Researcher: The target is molybdopterin-guanine dinucleotide biosynthesis adapter protein: MAGKTMIPLLAFAAWSGTGKTTLLKKLIPALCARGIRPGLIKHTHHDMDVDKPGKDSYELRKAGAAQTIVASQQRWALMTETPDEEELDLQFLASRMDTSKLDLILVEGFKHEEIAKIVLFRDGAGHRPEELVIDRHVIAVASDVPLNLDVALLDINDVEGLADFVVEWMQKQNG

The starting nanobody, numbered sequentially, is: EVQLVESGGGVVQPGGSLRLSCVASRITVSEYGMAWYRQTPGNQRDWLATILSDGTTNYADSVKGRFTVSRDNAKNTVYLQMNSLRPEDTALYYCRDIIYQYWGQGTLVTVSS

Co-folded model of the target and the binder:
């Protein structure tokens, strides 16, 4: 459905050890304080299991259920088996979220997707500034050191400034 | 080039008030949103208050209820009204645009005694 109004996706890209999850743990509450209802899509590298061996839902899923809903009064989860897919489809995952309940979808771990992204950099985390890839989808770099860039430079330690930037960016998307 | 010029700083007694101004050129304060920060010697700049392009305001807990951010779009100016000032409010105060992250040069506020 190209051209229809959709809620924005914003990726956060970083090398391992940069503190991406730690930052998002602070950024999400800062966005909520500004009235934003964020969603989250996170790519996990390995062996994440949202269910435990021995539970009925796990055992029945492993027996061959292609989709499973586990629900309680507080939350529910849908698990969909994708054994034949070689790549995660970010746009499909985003389409599973209820856009009537969200204002923004934060994306963690999809480093090479062609969506707007903020790149994180920390000096001393094992990489040099020259290794940064600033493509046309990078809207800003958040860094703990000064960098000479053609995009906005944010302070990775200024969570309130990052939140303000994200909210203003979202507003310009709807225009 | 974008310029942000802060003014209105000065010396004031505890409990007093000051109004800071930030005049912008080459950007429009109603399109880009603006924020106020302050810095004491030896410390990082601390966020204080934001006025977003849609007029929404947000405040740090340390200043909530004492400081008010506002703007005058016709003058392309953002204000910080500071009431009930305390000695710990002594700092260099900066305005900053939210999108392009330009800084002003700062205006000094001293709350003495």

Modeller: Every structure here is computed, and every verdict on binding is a prediction from a modelled interface, not a measurement.

Researcher: Is the design with L52W and Q101D predicted to improve on the starting nanobody?

Modeller: No, it is a large step backward. The binder's L52, in CDR2, rests against target E168, and its Q101, in CDR3, against target L154. The mutant has no reliable docking. Added bulk or a charge beside leucine could be responsible, but the two mutations can't be separated.

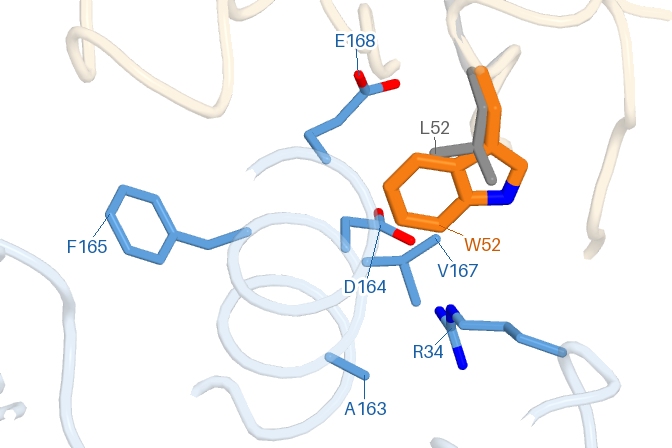
L52W laid onto the earlier pose near target D164, V167 and E168, with the old side chain gray, the new one orange and target residues blue. Throughout, dashed lines are the polar contacts of just the one model drawn; the text goes by what most predictions agree on, which may be fewer bonds.

Researcher: Would you expect I99T to bind less well than the incumbent?

Modeller: No, I'd expect comparable binding. In CDR3, I99 lies against target F165 and E168, whereas threonine only grazes them, along with A152 and K172. That close packing seems dispensable, though the incumbent keeps isoleucine.

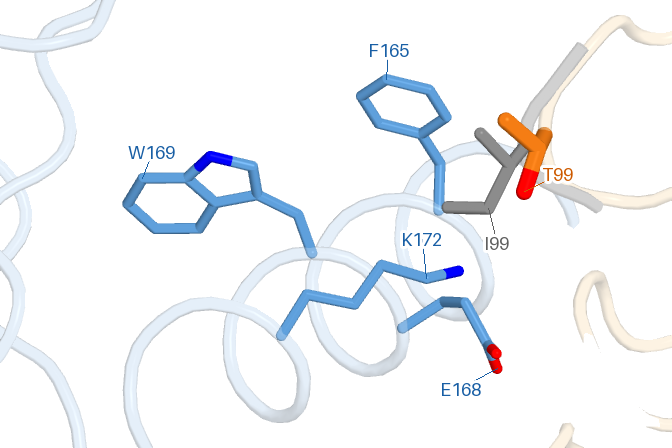
I99T beside target F165, E168 and K172.

Researcher: Is predicted binding worse or better with N58R?

Modeller: Worse. N58, in CDR2, just brushes target A33 and R34, and with arginine the placement becomes uncertain. A positive charge beside R34 is a plausible cause.

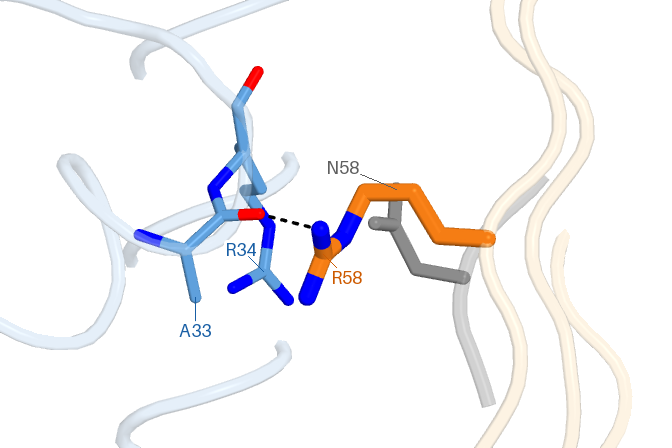
N58R beside target A33 and R34.

Researcher: Are E31R and I98Y together a predicted improvement?

Modeller: No, a major setback, with no dependable pose. In the incumbent, E31 in CDR1 makes a backbone hydrogen bond to target K172, and I98 in CDR3 sits against target D164. Arginine might repel the lysine, or tyrosine might crowd the helix.

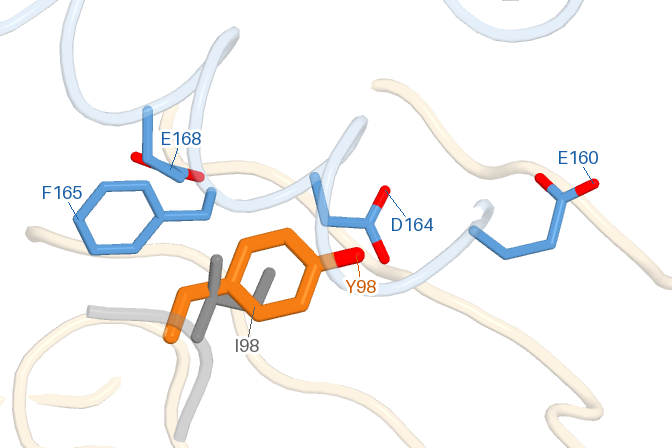
I98Y laid onto the earlier pose near target D164, F165 and E168.

Researcher: Would you anticipate weaker binding from I98N with I99D?

Modeller: Yes, much weaker. These isoleucines cover target D164, F165 and E168, and no convincing complex forms with the replacements. Making both polar and adding an acid beside acids may be too much, though neither mutation can be singled out.

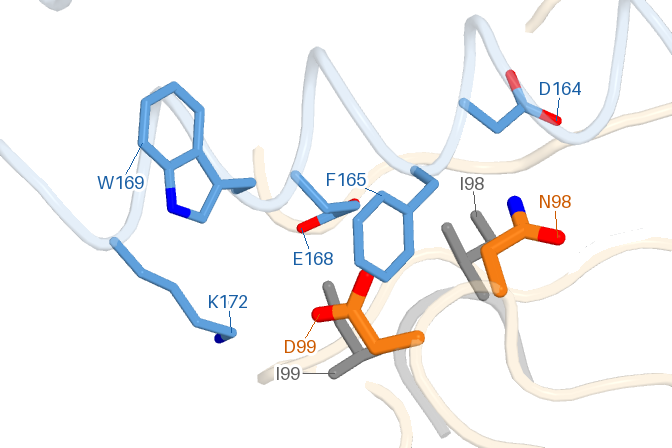
I98N and I99D laid onto the earlier pose near target D164, F165 and E168.

Researcher: Does L52P make modelled binding worse or better?

Modeller: Worse. Leucine's contact with target E168 gives way to an uncertain pose. Proline has less reach and may also distort CDR2.

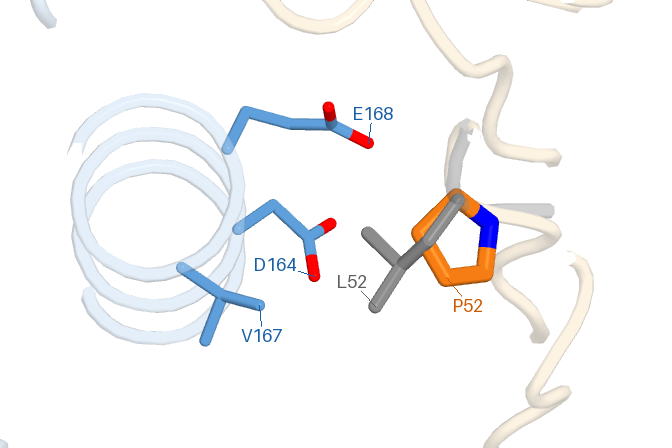
L52P near target D164, V167 and E168.

Researcher: Is L52V predicted to beat the incumbent?

Modeller: No, it falls far behind and can't be placed reliably. Valine is hydrophobic too, but shorter and branched nearer the backbone, so it may not reach target E168 as leucine does.

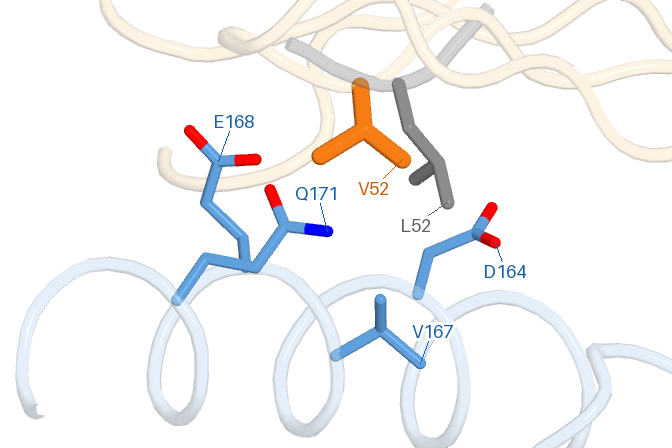
L52V near target V167, E168 and Q171.

Researcher: Should I expect L52Q to bind less well?

Modeller: Yes, far less well, again without a trustworthy pose. Glutamine has the length to reach target E168 but ends in a polar group. Taken together, these designs suggest that position 52 needs both leucine's shape and its nonpolar surface.

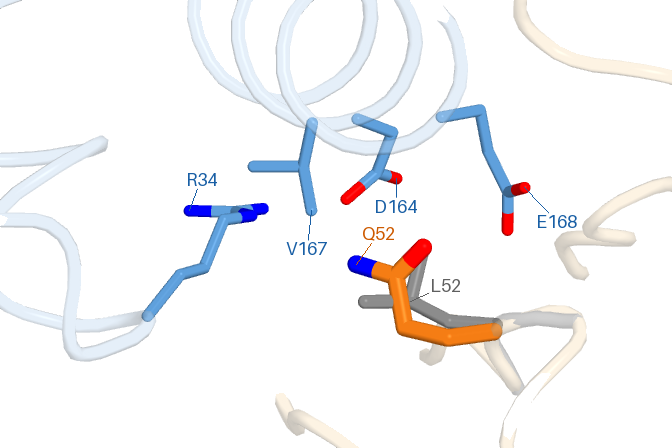
L52Q laid onto the earlier pose near target D164, V167 and E168.

Researcher: Is the prediction worse or better for D54N with R96S?

Modeller: Worse. In the incumbent, D54 in CDR2 hydrogen-bonds to target Q171, and R96 in CDR3 forms a salt bridge with target D158. Serine can't make that bridge, but this design alone can't show which mutation unsettles the docking.

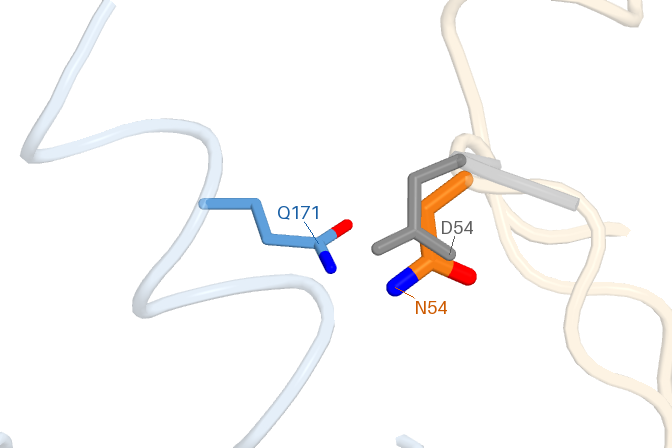
D54N beside target Q171.

Researcher: Is I98L predicted to be an improvement?

Modeller: No, a large step backward. Isoleucine fits against target D164, while leucine yields no credible pose. They are the same size, so I suspect that branching next to the backbone matters here.

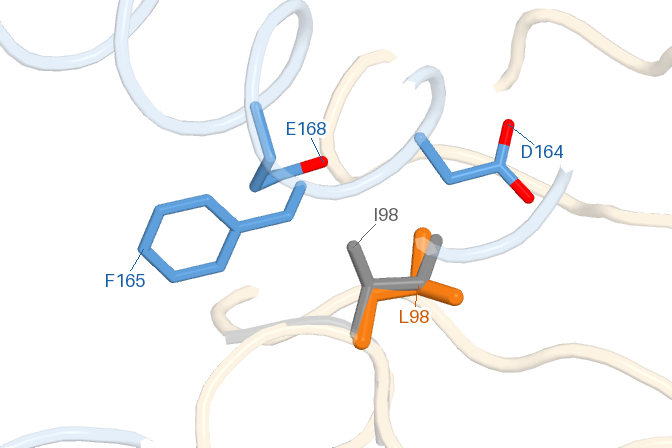
I98L near target D164, F165 and E168.

Researcher: Would you anticipate weaker binding with D54N alone?

Modeller: No, I'd anticipate much better binding, and this becomes the incumbent. The contacts don't explain it, since the hydrogen bond to target Q171 fades to a slight touch. Removing a negative charge near the target's acidic helix may be the benefit. The result also points to R96S as the liability in the earlier pair.

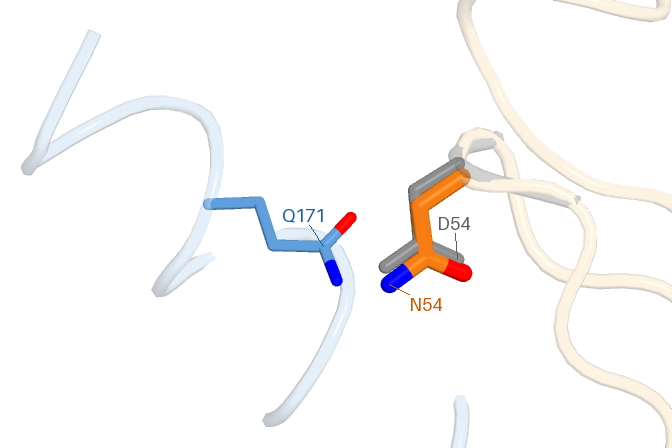
D54N and target Q171.

Researcher: Is modelled binding worse or better when S53D is added?

Modeller: Far worse. S53, in CDR2, hydrogen-bonds to target E168 through backbone and side chain, and also to Q171. With aspartate the pose is unresolved, probably because a hydroxyl donor becomes an acid facing glutamate.

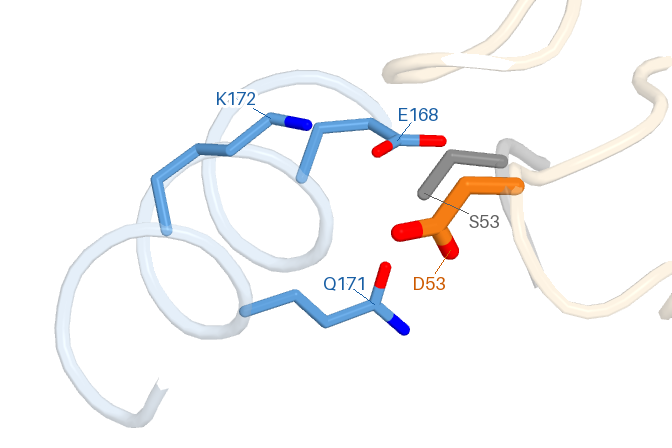
S53D laid onto the earlier pose near target E168, Q171 and K172.

Researcher: Is N58L a predicted improvement on the incumbent?

Modeller: Yes, a large one, and it is carried forward. Where asparagine skims target A33 and R34, leucine settles against R34. Its nonpolar surface may suit that arginine's hydrocarbon stem, without the repulsion suspected for N58R.

The interface shifts too. The binder's N54 gains a hydrogen bond to target Q171, and its Q101 one to the backbone of target G161. Framework Y37 leaves target D158 to lie against E160, and the binder's E31 loses its bond to K172.

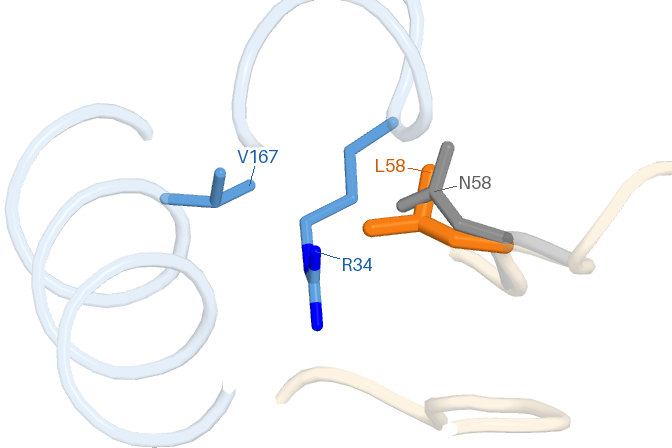
N58L near target R34 and V167, with the old binder laid onto the new pose.

Researcher: Would you expect Y32R with I98V to bind less well?

Modeller: No, about equally well, so neither is kept. Position 32, in CDR1, hardly meets target E168 either way. Valine preserves isoleucine's current packing on target D164 and E168, which fits the branching idea.

Other changes may cancel out. The binder's Y37 gains hydrogen bonds to target D164 and the E160 backbone, and the backbone of its G33 bonds to E168. Meanwhile its T50 loses D164 and its W47 loses E160.

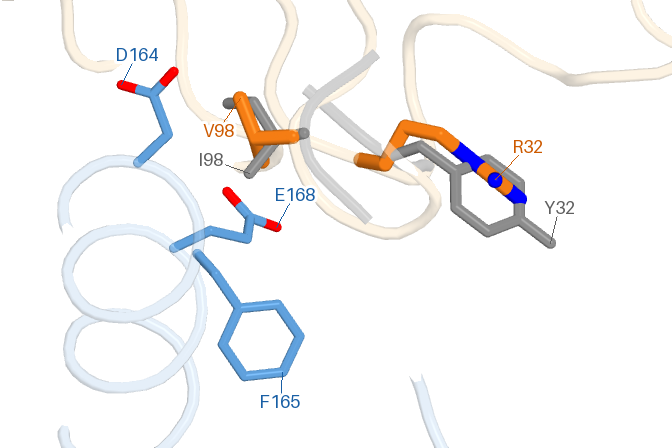
I98V and Y32R, with target D164, F165 and E168.

Researcher: Is predicted binding worse or better with Y32T and T50N?

Modeller: Better, and both join the incumbent. Position 32 still only grazes target E168. In CDR2, T50 touches and hydrogen-bonds to target D164, whereas N50 bonds to both D164 and R34, as suits an amide that can donate and accept.

The binder's Y37 also gains bonds to target D164 and the E160 backbone, and its L58 moves from R34 to V167. The new link from N50 is a tempting explanation, but neither mutation is tested alone.

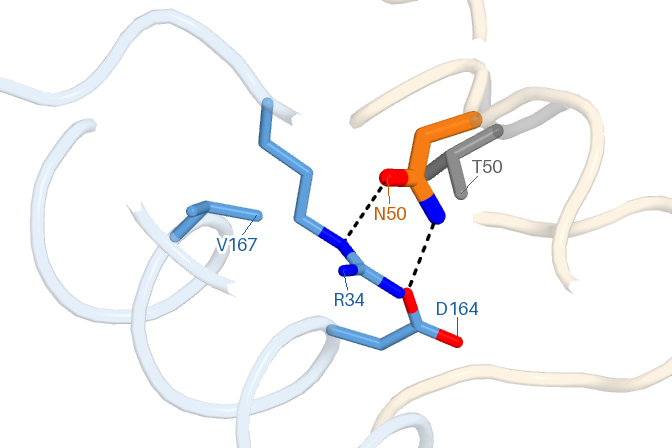
T50N among target R34, D164 and V167.

Researcher: Is N54S predicted to improve on the incumbent?

Modeller: No, it is roughly equal, so asparagine stays. Serine keeps the hydrogen bond to target Q171 but not the packing. The binder's T56 gains a bond to Q171 while its S53 loses one. Either neutral polar residue seems acceptable at 54.

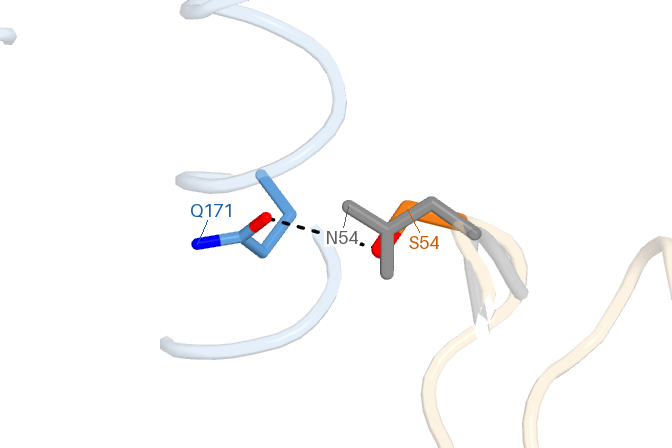
N54S beside target Q171.

Researcher: Which design is best overall?

Modeller: The one carrying Y32T, T50N, D54N and N58L, which has a confidently modelled interface and far better predicted binding than the start: EVQLVESGGGVVQPGGSLRLSCVASRITVSETGMAWYRQTPGNQRDWLANILSNGTTLYADSVKGRFTVSRDNAKNTVYLQMNSLRPEDTALYYCRDIIYQYWGQGTLVTVSS

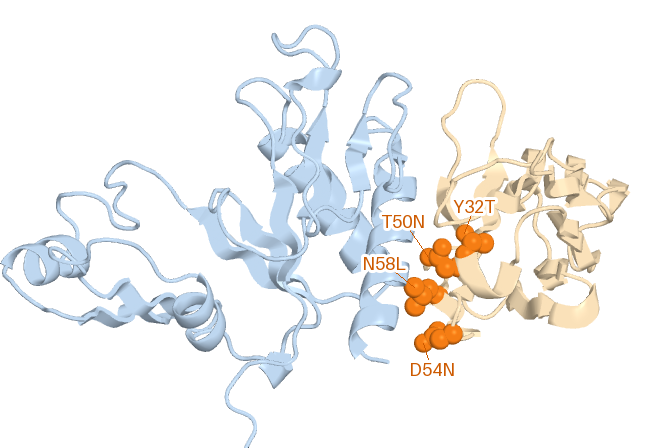
The whole final complex, with the target pale blue, the binder pale orange and side chains that differ from the start as orange spheres.

Researcher: What does this target want from a binder?

Modeller: The predictions favor nonpolar packing and neutral hydrogen bonding along the target's acidic helix, from E160 to Q171. In the binder's CDR2, that means leucine at 52 against target V167, E168 and Q171, and leucine at 58 against V167. Small, uncharged polar residues suit the positions around them: N50 linking target R34 and D164, S53 bonding to E168 and Q171, and asparagine or serine at 54 facing Q171.

In CDR3, they favor R96 paired with target D158 and a beta-branched hydrophobic residue at 98 over D164 and E168. Position 99, on target F165, tolerates threonine. The binder's Q101 contacts target L154 and G161, and its framework Y37 and W47 rest on E160, though none of these is tested alone.

The predictions disfavor acids at binder positions 53 and 54, arginine at 58 and loss of R96. They also disfavor the seemingly mild mutations L52V and I98L, so at those positions shape appears to matter as well as hydrophobicity.